Scientist: The target is a YcxB-like protein domain-containing protein from Pseudoalteromonas: MSFNFSFVLNKAYFTECFEQSELINLAPKRKLIFASGLIIFGLLLNRFTDTGQFAAYLLMGIGVLEFIAYYYRKPWWVTRQMWSRSANVTVTLIIDEEKIATQSIYHQLVIYWSDLAEVIDTPKGIIVVTSKNTRHYLSKAYVDEQAIAYITQQLAS

The starting minibinder is: VYFFYNDYYFFFFQQNDEVREALTLRVALYALKEMARLGEELERAREESGGDEEERERIEREVRREQMEIAVRALFLHLIIRLFL

Predicted complex (target, then binder):
């Protein structure tokens, strides 16, 4: 049994990838708490000591940069992907009895079923995790439910 | 640095966060330790200078300038880490 799909790695695809990946990741809330803590601690250090003023400025500066980075995290991540050679390139996805393979004019990727560690289901796609802890996003808009079921069945085996 | 990543690696958003956080922490801790060392050096020099106010103020200005330079370099490195990692 084999499956063949084609899709383009465009801005919408990378945006979907980011959004679905964030649904399974709790780290964003921790980043805001950390940034707030740095700013508050820096303010306290500056207010209650005379000798730590540059350490306080460093901590507050890092905190402000972390807030800015958090606010712009999605557009910045998507923009970095759009700078790659594979942005707006057609990718062919091949799924067969031996492997999941992707092929584009610049790169080929092969994931054998023995290298597959986990498949994470999200509302708009799936995230394939390998034994090397690499993650790959497959959108349900381009990969049909039969192919997704086949991938899930291969992991269970 | 960027050219070591391929297209499928960018789907690995969580792993990049861990590397970025570790490197950011190392830079910040190193800078804070160096600023603390300079603060201790200032306190020792103030105790040793006795009543020479001009020498004491010269030492203080130099230590503060070095601390500022360390803080600026650490912030710049943090910015570079956030932009490219």
């Amino acid at each position: 049994m084999s499956f063949n799909f084609s899709f383009v790695l465009n801005k919408a695809y990378f945006t979907e990838c980011f959004e679905q990946s964030e649904l399974i990741n709790l780290a964003p809330k921790r980043k805001l708490i950390f940034a707030s803590g740095l700013i508050i601690f820096g303010l306290l250090l500056n207010r209650f000591t005379d000798t730590g003023q540059f350490a306080a400025y460093l901590l507050m500066g890092i905190g402000v940069l972390e807030f800015i980075a958090y606010y712009y995290r999605k557009p910045w991540w998507v923009t970095r992907q759009m700078w790659s050679r594979s942005a707006n390139v057609t990718v062919t996805l091949i799924i067969d009895e031996e492997k999941i393979a992707t092929q584009s004019i610049y790169h080929q990727l092969v994931i054998y079923w023995s290298d597959l560690a986990e498949v994470i289901d999200t509302p708009k796609g799936i995230i394939v995790v390998t034994s090397k802890n690499t993650r790959h996003y497959l959108s349900k808009a381009y990969v049909d439910e039969q192919a997704i079921a086949y991938i899930t069945q291969q992991l269970a085996s | 640095v960027y050219f070591f990543y391929n297209d499928y690696y960018f789907f690995f958003f969580q792993q990049n966060d861990e590397v970025r956080e570790a490197l950011t922490l190392r830079v910040a801790l190193y800078a804070l330790k160096e600023m603390a060392r300079l603060g201790e050096e200032l306190e020792r020099a103030r105790e040793e200078s006795g009543g020479d106010e001009e020498e004491r103020e010269r030492i203080e200005r130099e230590v503060r300038r070095e601390q500022m330079e360390i803080a600026v370099r650490a912030l710049f490195l943090h910015l570079i880490i956030r932009l490219f990692l």

All structures and outcomes here are computed predictions, with nothing measured in a lab.

The first mutant carries p.Ala31Ser, p.Ala71Ile and p.Leu79Phe. Both binder alanines graze target Leu58, Ala71 also skims target Phe54, and binder Leu79 rests against target Leu65. What happens?

Colleague: It is predicted to bind far worse. Ile71 meets target Phe54, but Phe79 finds no partner, and binder Ala74 and Leu75 leave target Leu58. Bulkier side chains may unseat the second helix.

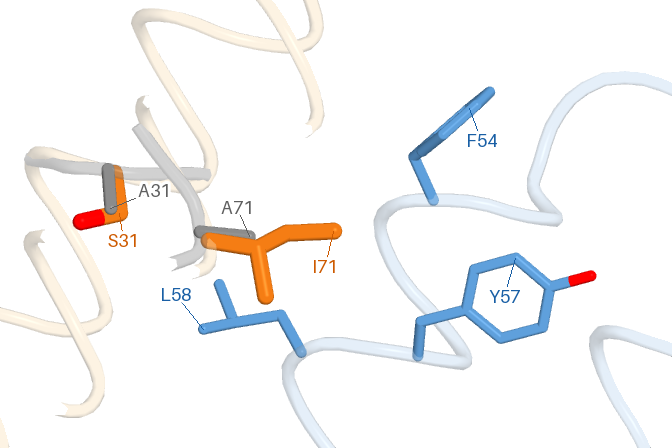
Binder p.Ala71Ile and p.Ala31Ser near target Phe54, Tyr57 and Leu58, with old side chains gray, new ones orange and target residues blue. Dashes in these pictures mark polar contacts in a single prediction; a bond that most other predictions lack is treated as absent in the text.

Scientist: What about p.Tyr8Phe, p.Phe10Tyr, p.Phe12Met and p.Glu43Tyr? Binder Phe12 leans on target Thr134; the others only brush the target.

Colleague: These are predicted to be tolerated. No new residue keeps a lasting contact, suggesting the old ones contribute little.

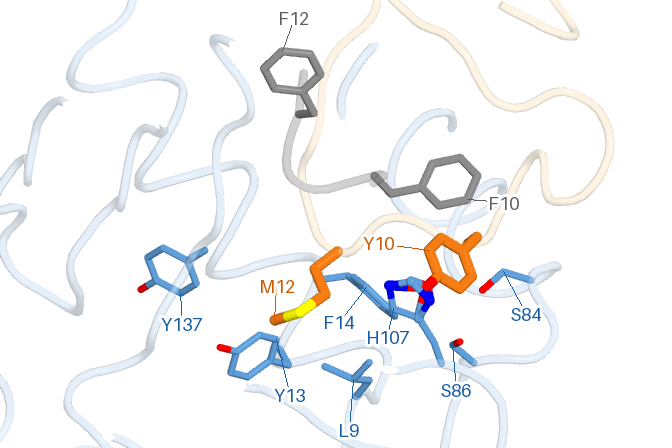
Binder p.Phe10Tyr and p.Phe12Met with target Tyr13, Phe14 and Tyr137.

Scientist: And p.Phe12Tyr, p.Ala28Ile and p.Ala71Met? Again binder Phe12 touches target Thr134 and Ala71 skims target Phe54 and Leu58, while Ala28 grazes target Ile62.

Colleague: This mutant is predicted to bind better and becomes the incumbent. Tyr12 has no steady partner, but Ile28 reaches target Leu38 and Ile62, and Met71 covers target Phe54, Tyr57 and Leu58. Binder Glu21 gains a salt bridge to target Arg30. The larger hydrophobic residues probably fill gaps, with flexible methionine perhaps fitting where branched isoleucine does not, though neither is isolated.

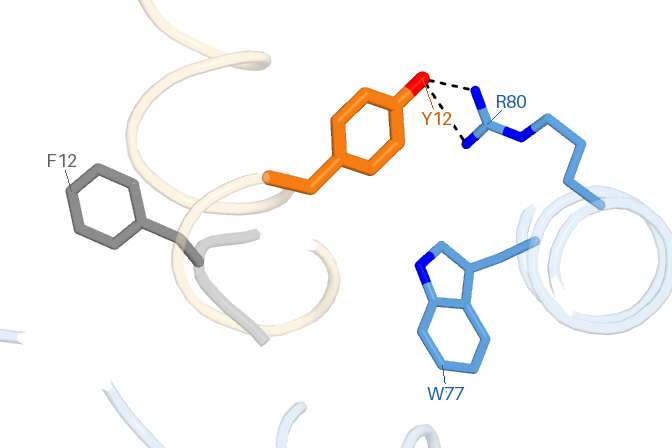
Binder p.Phe12Tyr with target Trp77 and Arg80.

Scientist: Next come p.Ile28Leu, p.Leu32Ile and p.Leu83Phe. Binder Ile28 touches target Leu38 and Ile62, Leu32 meets target Ala55, and Leu83 lies against target Trp76, with a backbone hydrogen bond.

Colleague: Predicted binding hardly changes. Leu28 moves to target Leu58 and Leu59, Ile32 loosens, and Phe83 adds target Ile68 and Ala69. Gains and losses may cancel.

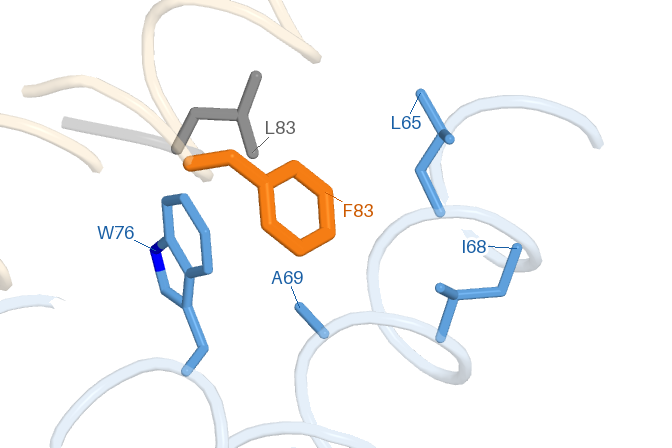
Binder p.Leu83Phe with target Ile68, Ala69 and Trp76.

Scientist: Suppose p.Ile28Leu comes with p.Met35Trp and p.Phe84Tyr? Binder Met35 sits against target Phe54 and Ala55, and Phe84 brushes target Arg80.

Colleague: That is predicted to be very damaging. Leu28 stays well packed and Tyr84 remains marginal, but Trp35 trades target Phe54 for Thr51 and Gly52, and binder Leu32 and Arg64 lose their partners. Tryptophan may be too bulky here.

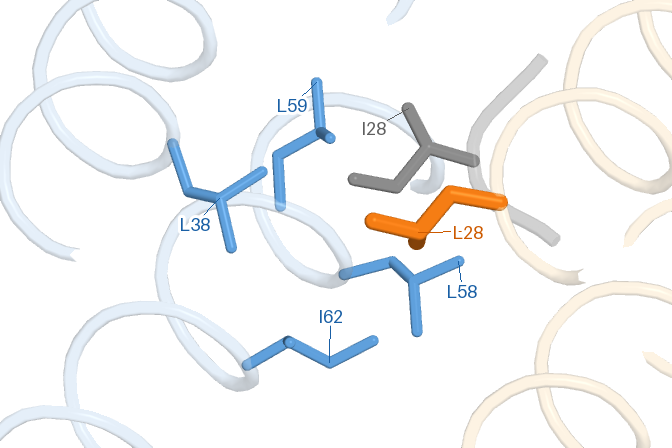
Binder p.Ile28Leu with target Leu38, Leu58, Leu59 and Ile62.

Scientist: Consider p.Asn6Tyr, p.Leu75Ser, p.His78Val and p.Leu79Ala. Binder Leu75 covers target Leu58, Gly61 and Ile62; His78 touches target Ile62 and Leu65 and hydrogen-bonds to Glu66. Asn6 and Leu79 lack steady partners in the incumbent.

Colleague: The mutant is predicted to bind worse. Ser75 merely grazes target Leu58, and Val78 retains only target Ile62. Small, polar serine probably leaves a hydrophobic patch poorly covered.

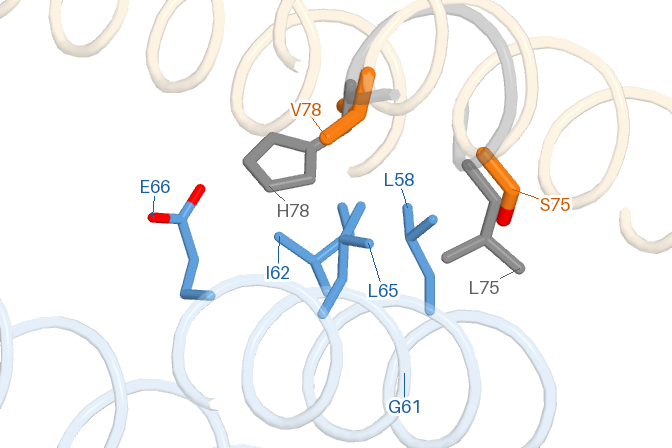
Binder p.His78Val and p.Leu75Ser with target Leu58, Ile62, Leu65 and Glu66.

Scientist: How about p.Tyr9Trp, p.Gln14Pro and p.Gln67Met? Binder Tyr9 is unengaged, Gln14 skims target Arg135, and Gln67 rests on target Phe54.

Colleague: They are predicted to be tolerated. Met67 keeps its partner. Pro14 meets target Phe18, Ser21 and Trp77, but binder Phe13 loses that tryptophan, perhaps an even exchange.

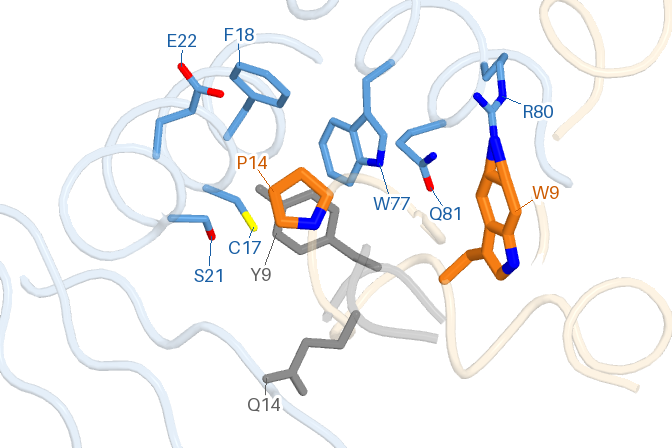
Binder p.Tyr9Trp and p.Gln14Pro with target Phe18, Trp77 and Arg80.

Scientist: Take p.Phe3Asn, p.Arg64Phe and p.Leu85Arg. Binder Phe3 has no regular contact, Arg64 lies along target Phe54, and Leu85 grazes target Arg80.

Colleague: Much worse binding is predicted. Phe64 still meets target Phe54, Asn3 and Arg85 make only glancing contacts, and binder Phe13 leaves target Trp77. Arg85 might repel target Arg80, but the contacts give no clear explanation.

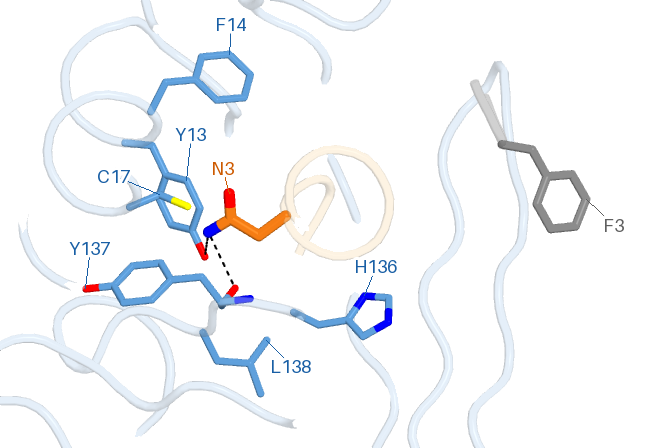
Binder p.Phe3Asn with target Phe14, His136 and Tyr137.

Scientist: And p.Phe3Asn with p.Asp7Glu and p.Gln67Thr? Binder Asp7 brushes target His136, while Gln67 touches target Phe54.

Colleague: The predicted effect is neutral. Glu7 hydrogen-bonds to target His107, and Thr67 keeps its partner. Asn3 seems harmless, which points toward positions 64 or 85 in the previous mutant.

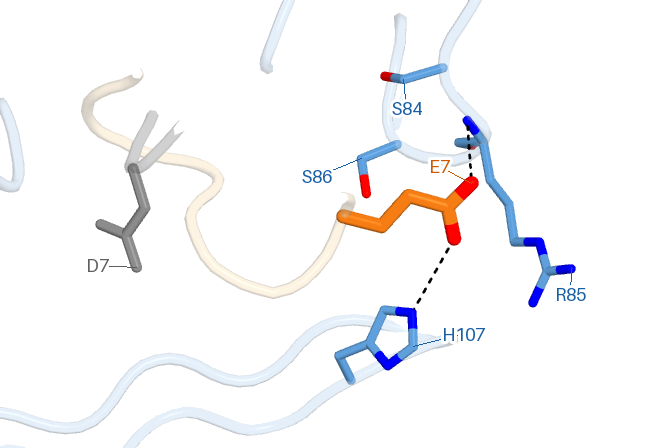
Binder p.Asp7Glu with target Arg85 and His107.

Scientist: What of p.Val1Gln, p.Phe10Met and p.Ala74Gly? Binder Val1 is free, Phe10 skims target Cys17, Arg135 and Tyr137, and Ala74 meets target Leu58.

Colleague: These too are predicted to be tolerated. Gln1 and Met10 hold nothing steadily, and Gly74 loosens from target Leu58, so the alanine's methyl appears dispensable.

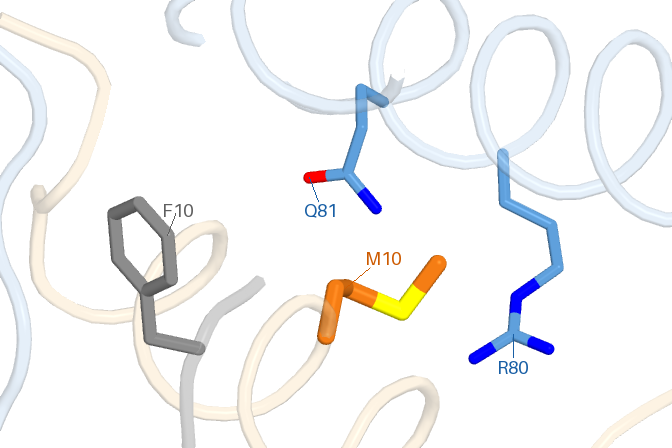
Binder p.Phe10Met with target Arg80 and Gln81.

Scientist: Then p.Phe3Val, p.Met35Trp and p.His78Asn? Binder Phe3 is unengaged, Met35 contacts target Phe54 and Ala55, and His78 contacts target Ile62, Leu65 and Glu66.

Colleague: The combination is predicted to be severely damaging. Trp35 keeps only target Phe54, Asn78 only target Ile62, and binder Met71 loses target Leu58. Both Trp35 mutants fare badly, making crowding there a likely cause.

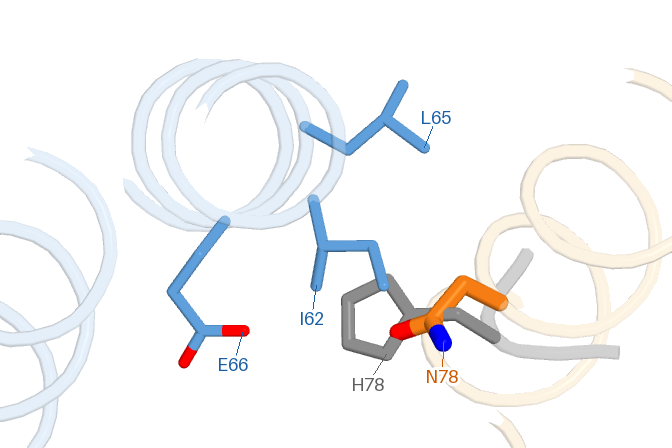
Binder p.His78Asn with target Ile62, Leu65 and Glu66.

Scientist: Now p.Tyr12Gln, p.Thr24Arg, p.Arg64Tyr and p.Phe84Trp. Binder Tyr12 is free, Thr24 touches target Phe34, Arg64 touches target Phe54, and Phe84 grazes target Arg80.

Colleague: This one is predicted to bind worse. Tyr64 keeps its partner and Trp84 finds target Trp83, but Arg24 abandons target Phe34. Salt bridges from binder Asp17 and Glu21 to target Lys31 and Arg30 disappear. Added positive charge may disturb that basic patch, though a ring at 64 is again suspect.

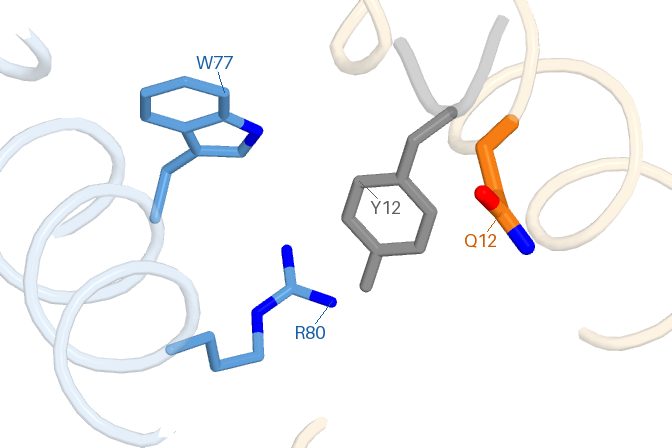
Binder p.Tyr12Gln with target Trp77 and Arg80.

Scientist: What about p.Tyr5Phe, p.Leu32Phe and p.Arg64Lys? Binder Tyr5 lacks a partner, Leu32 meets target Ala55, and Arg64 meets target Phe54.

Colleague: Predicted binding stays about level. Phe32 adds target Leu45 and Leu59, while binder Ile28 swaps target Leu38 for Leu59. Lys64 retains target Phe54, plausibly because it is long, flexible and positive like arginine.

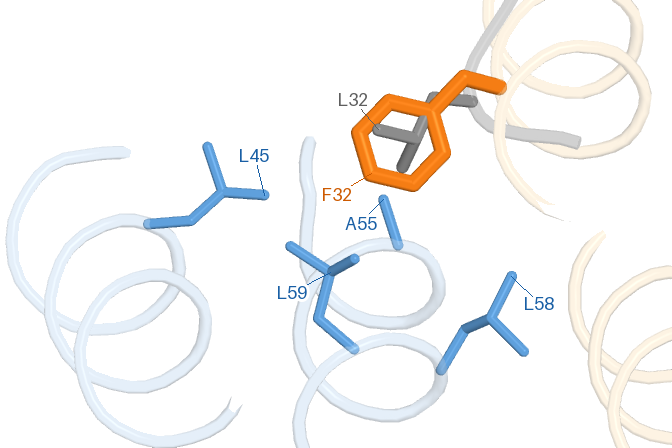
Binder p.Leu32Phe with target Leu45, Ala55 and Leu59.

Scientist: And p.Leu32Phe alongside p.Tyr5Trp, p.Phe11Leu and p.Leu79Ile? Binder Phe11 brushes target Asn133; Tyr5 and Leu79 are unengaged.

Colleague: The set is predicted to be tolerated. Phe32 repeats its contacts, Leu11 reaches target Thr134 and Arg135, and Ile79 meets target Leu65. Losing binder Ile28's hold on target Leu38 may offset these gains.

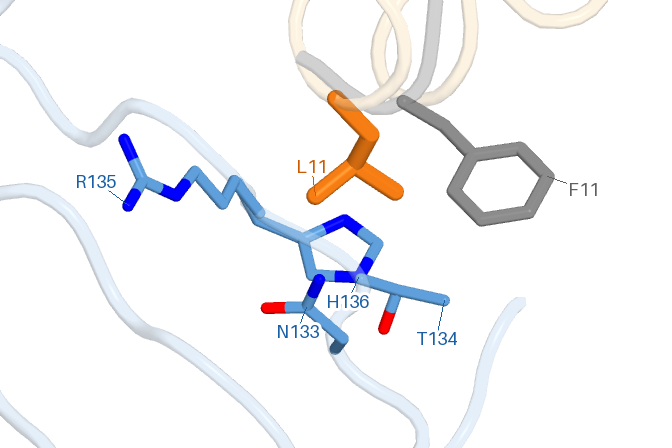
Binder p.Phe11Leu with target Thr134 and Arg135.

Scientist: Consider p.Val1Ser, p.Tyr9Met and p.Gln67Met. Of the old binder residues, only Gln67 has a steady partner, target Phe54.

Colleague: No real change is predicted. Met67 preserves that contact and the others stay free, so these positions seem permissive.

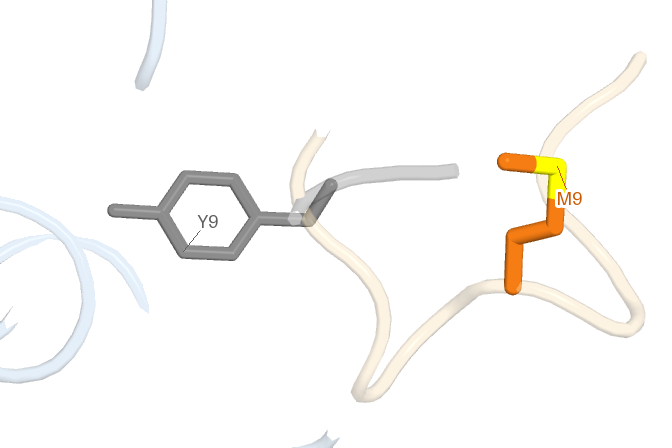
Binder p.Tyr9Met, with no target residue near enough to draw.

Scientist: How do p.Tyr9Pro, p.Gln14Glu, p.His78Asn and p.Arg82Gln fare? Binder Tyr9 is free and Gln14 skims target Arg135. His78 hydrogen-bonds to target Glu66, while Arg82 forms a salt bridge with it and touches target Ala69.

Colleague: Together they are predicted to be advantageous, giving a new incumbent. Pro9 meets target Phe14, and Glu14 forms a salt bridge with target Arg135. Asn78 lies against target Ile62 and Leu65, while Gln82 hydrogen-bonds to target Lys31 and Glu66. Better charge matching may help, as neutral glutamine can serve both a base and an acid, but no replacement earns sole credit. Asn78 evidently can fit, strengthening the suspicion against Trp35.

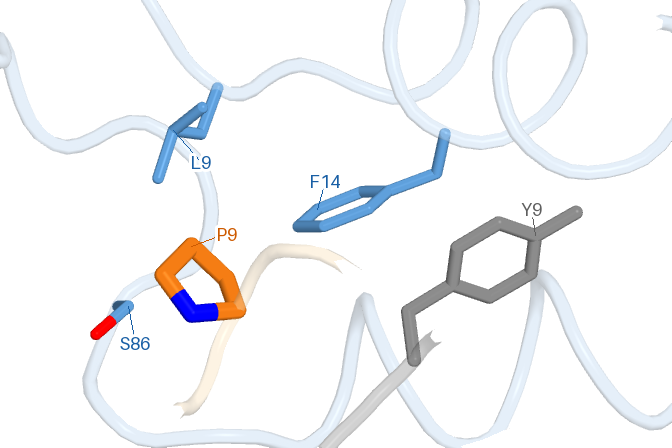
Binder p.Tyr9Pro with target Leu9, Phe14 and Ser86.

Scientist: Which design is best overall?

Colleague: That one, combining its replacements with p.Phe12Tyr, p.Ala28Ile and p.Ala71Met. It is predicted to bind better than the start, with a confidently modelled interface: VYFFYNDYPFFYFEQNDEVREALTLRVILYALKEMARLGEELERAREESGGDEEERERIEREVRREQMEIMVRALFLNLIIQLFL

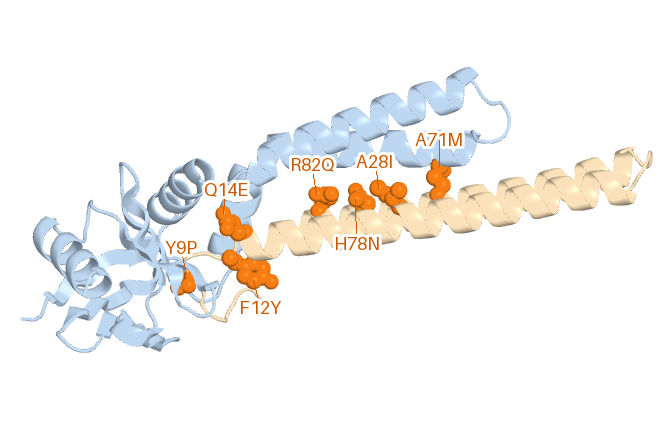
The final complex, target pale blue and binder pale orange, with side chains differing from the start as orange spheres.

Scientist: So what does this target want?

Colleague: The predictions favor hydrophobic coverage of target Phe54, Leu58 and Ile62, supplied by binder Ile28, Met35, Met71 and Leu75. Around that core, binder Thr24 meets target Phe34, Phe13 meets target Phe18 and Trp77, and Leu83 meets target Trp76. At the edges, they favor acidic binder residues at 14 and 21, facing target Arg135 and Arg30, and neutral amides at 78 and 82.

Binder positions 32 and 67 and much of the opening loop accept variety, and extra contacts alone guarantee nothing. The predictions argue against tryptophan at 35 and, more tentatively, rings at 64 or 79, isoleucine at 71, serine at 75 and arginine at 24 or 85. Each of these comes with other replacements, so individual blame remains an inference.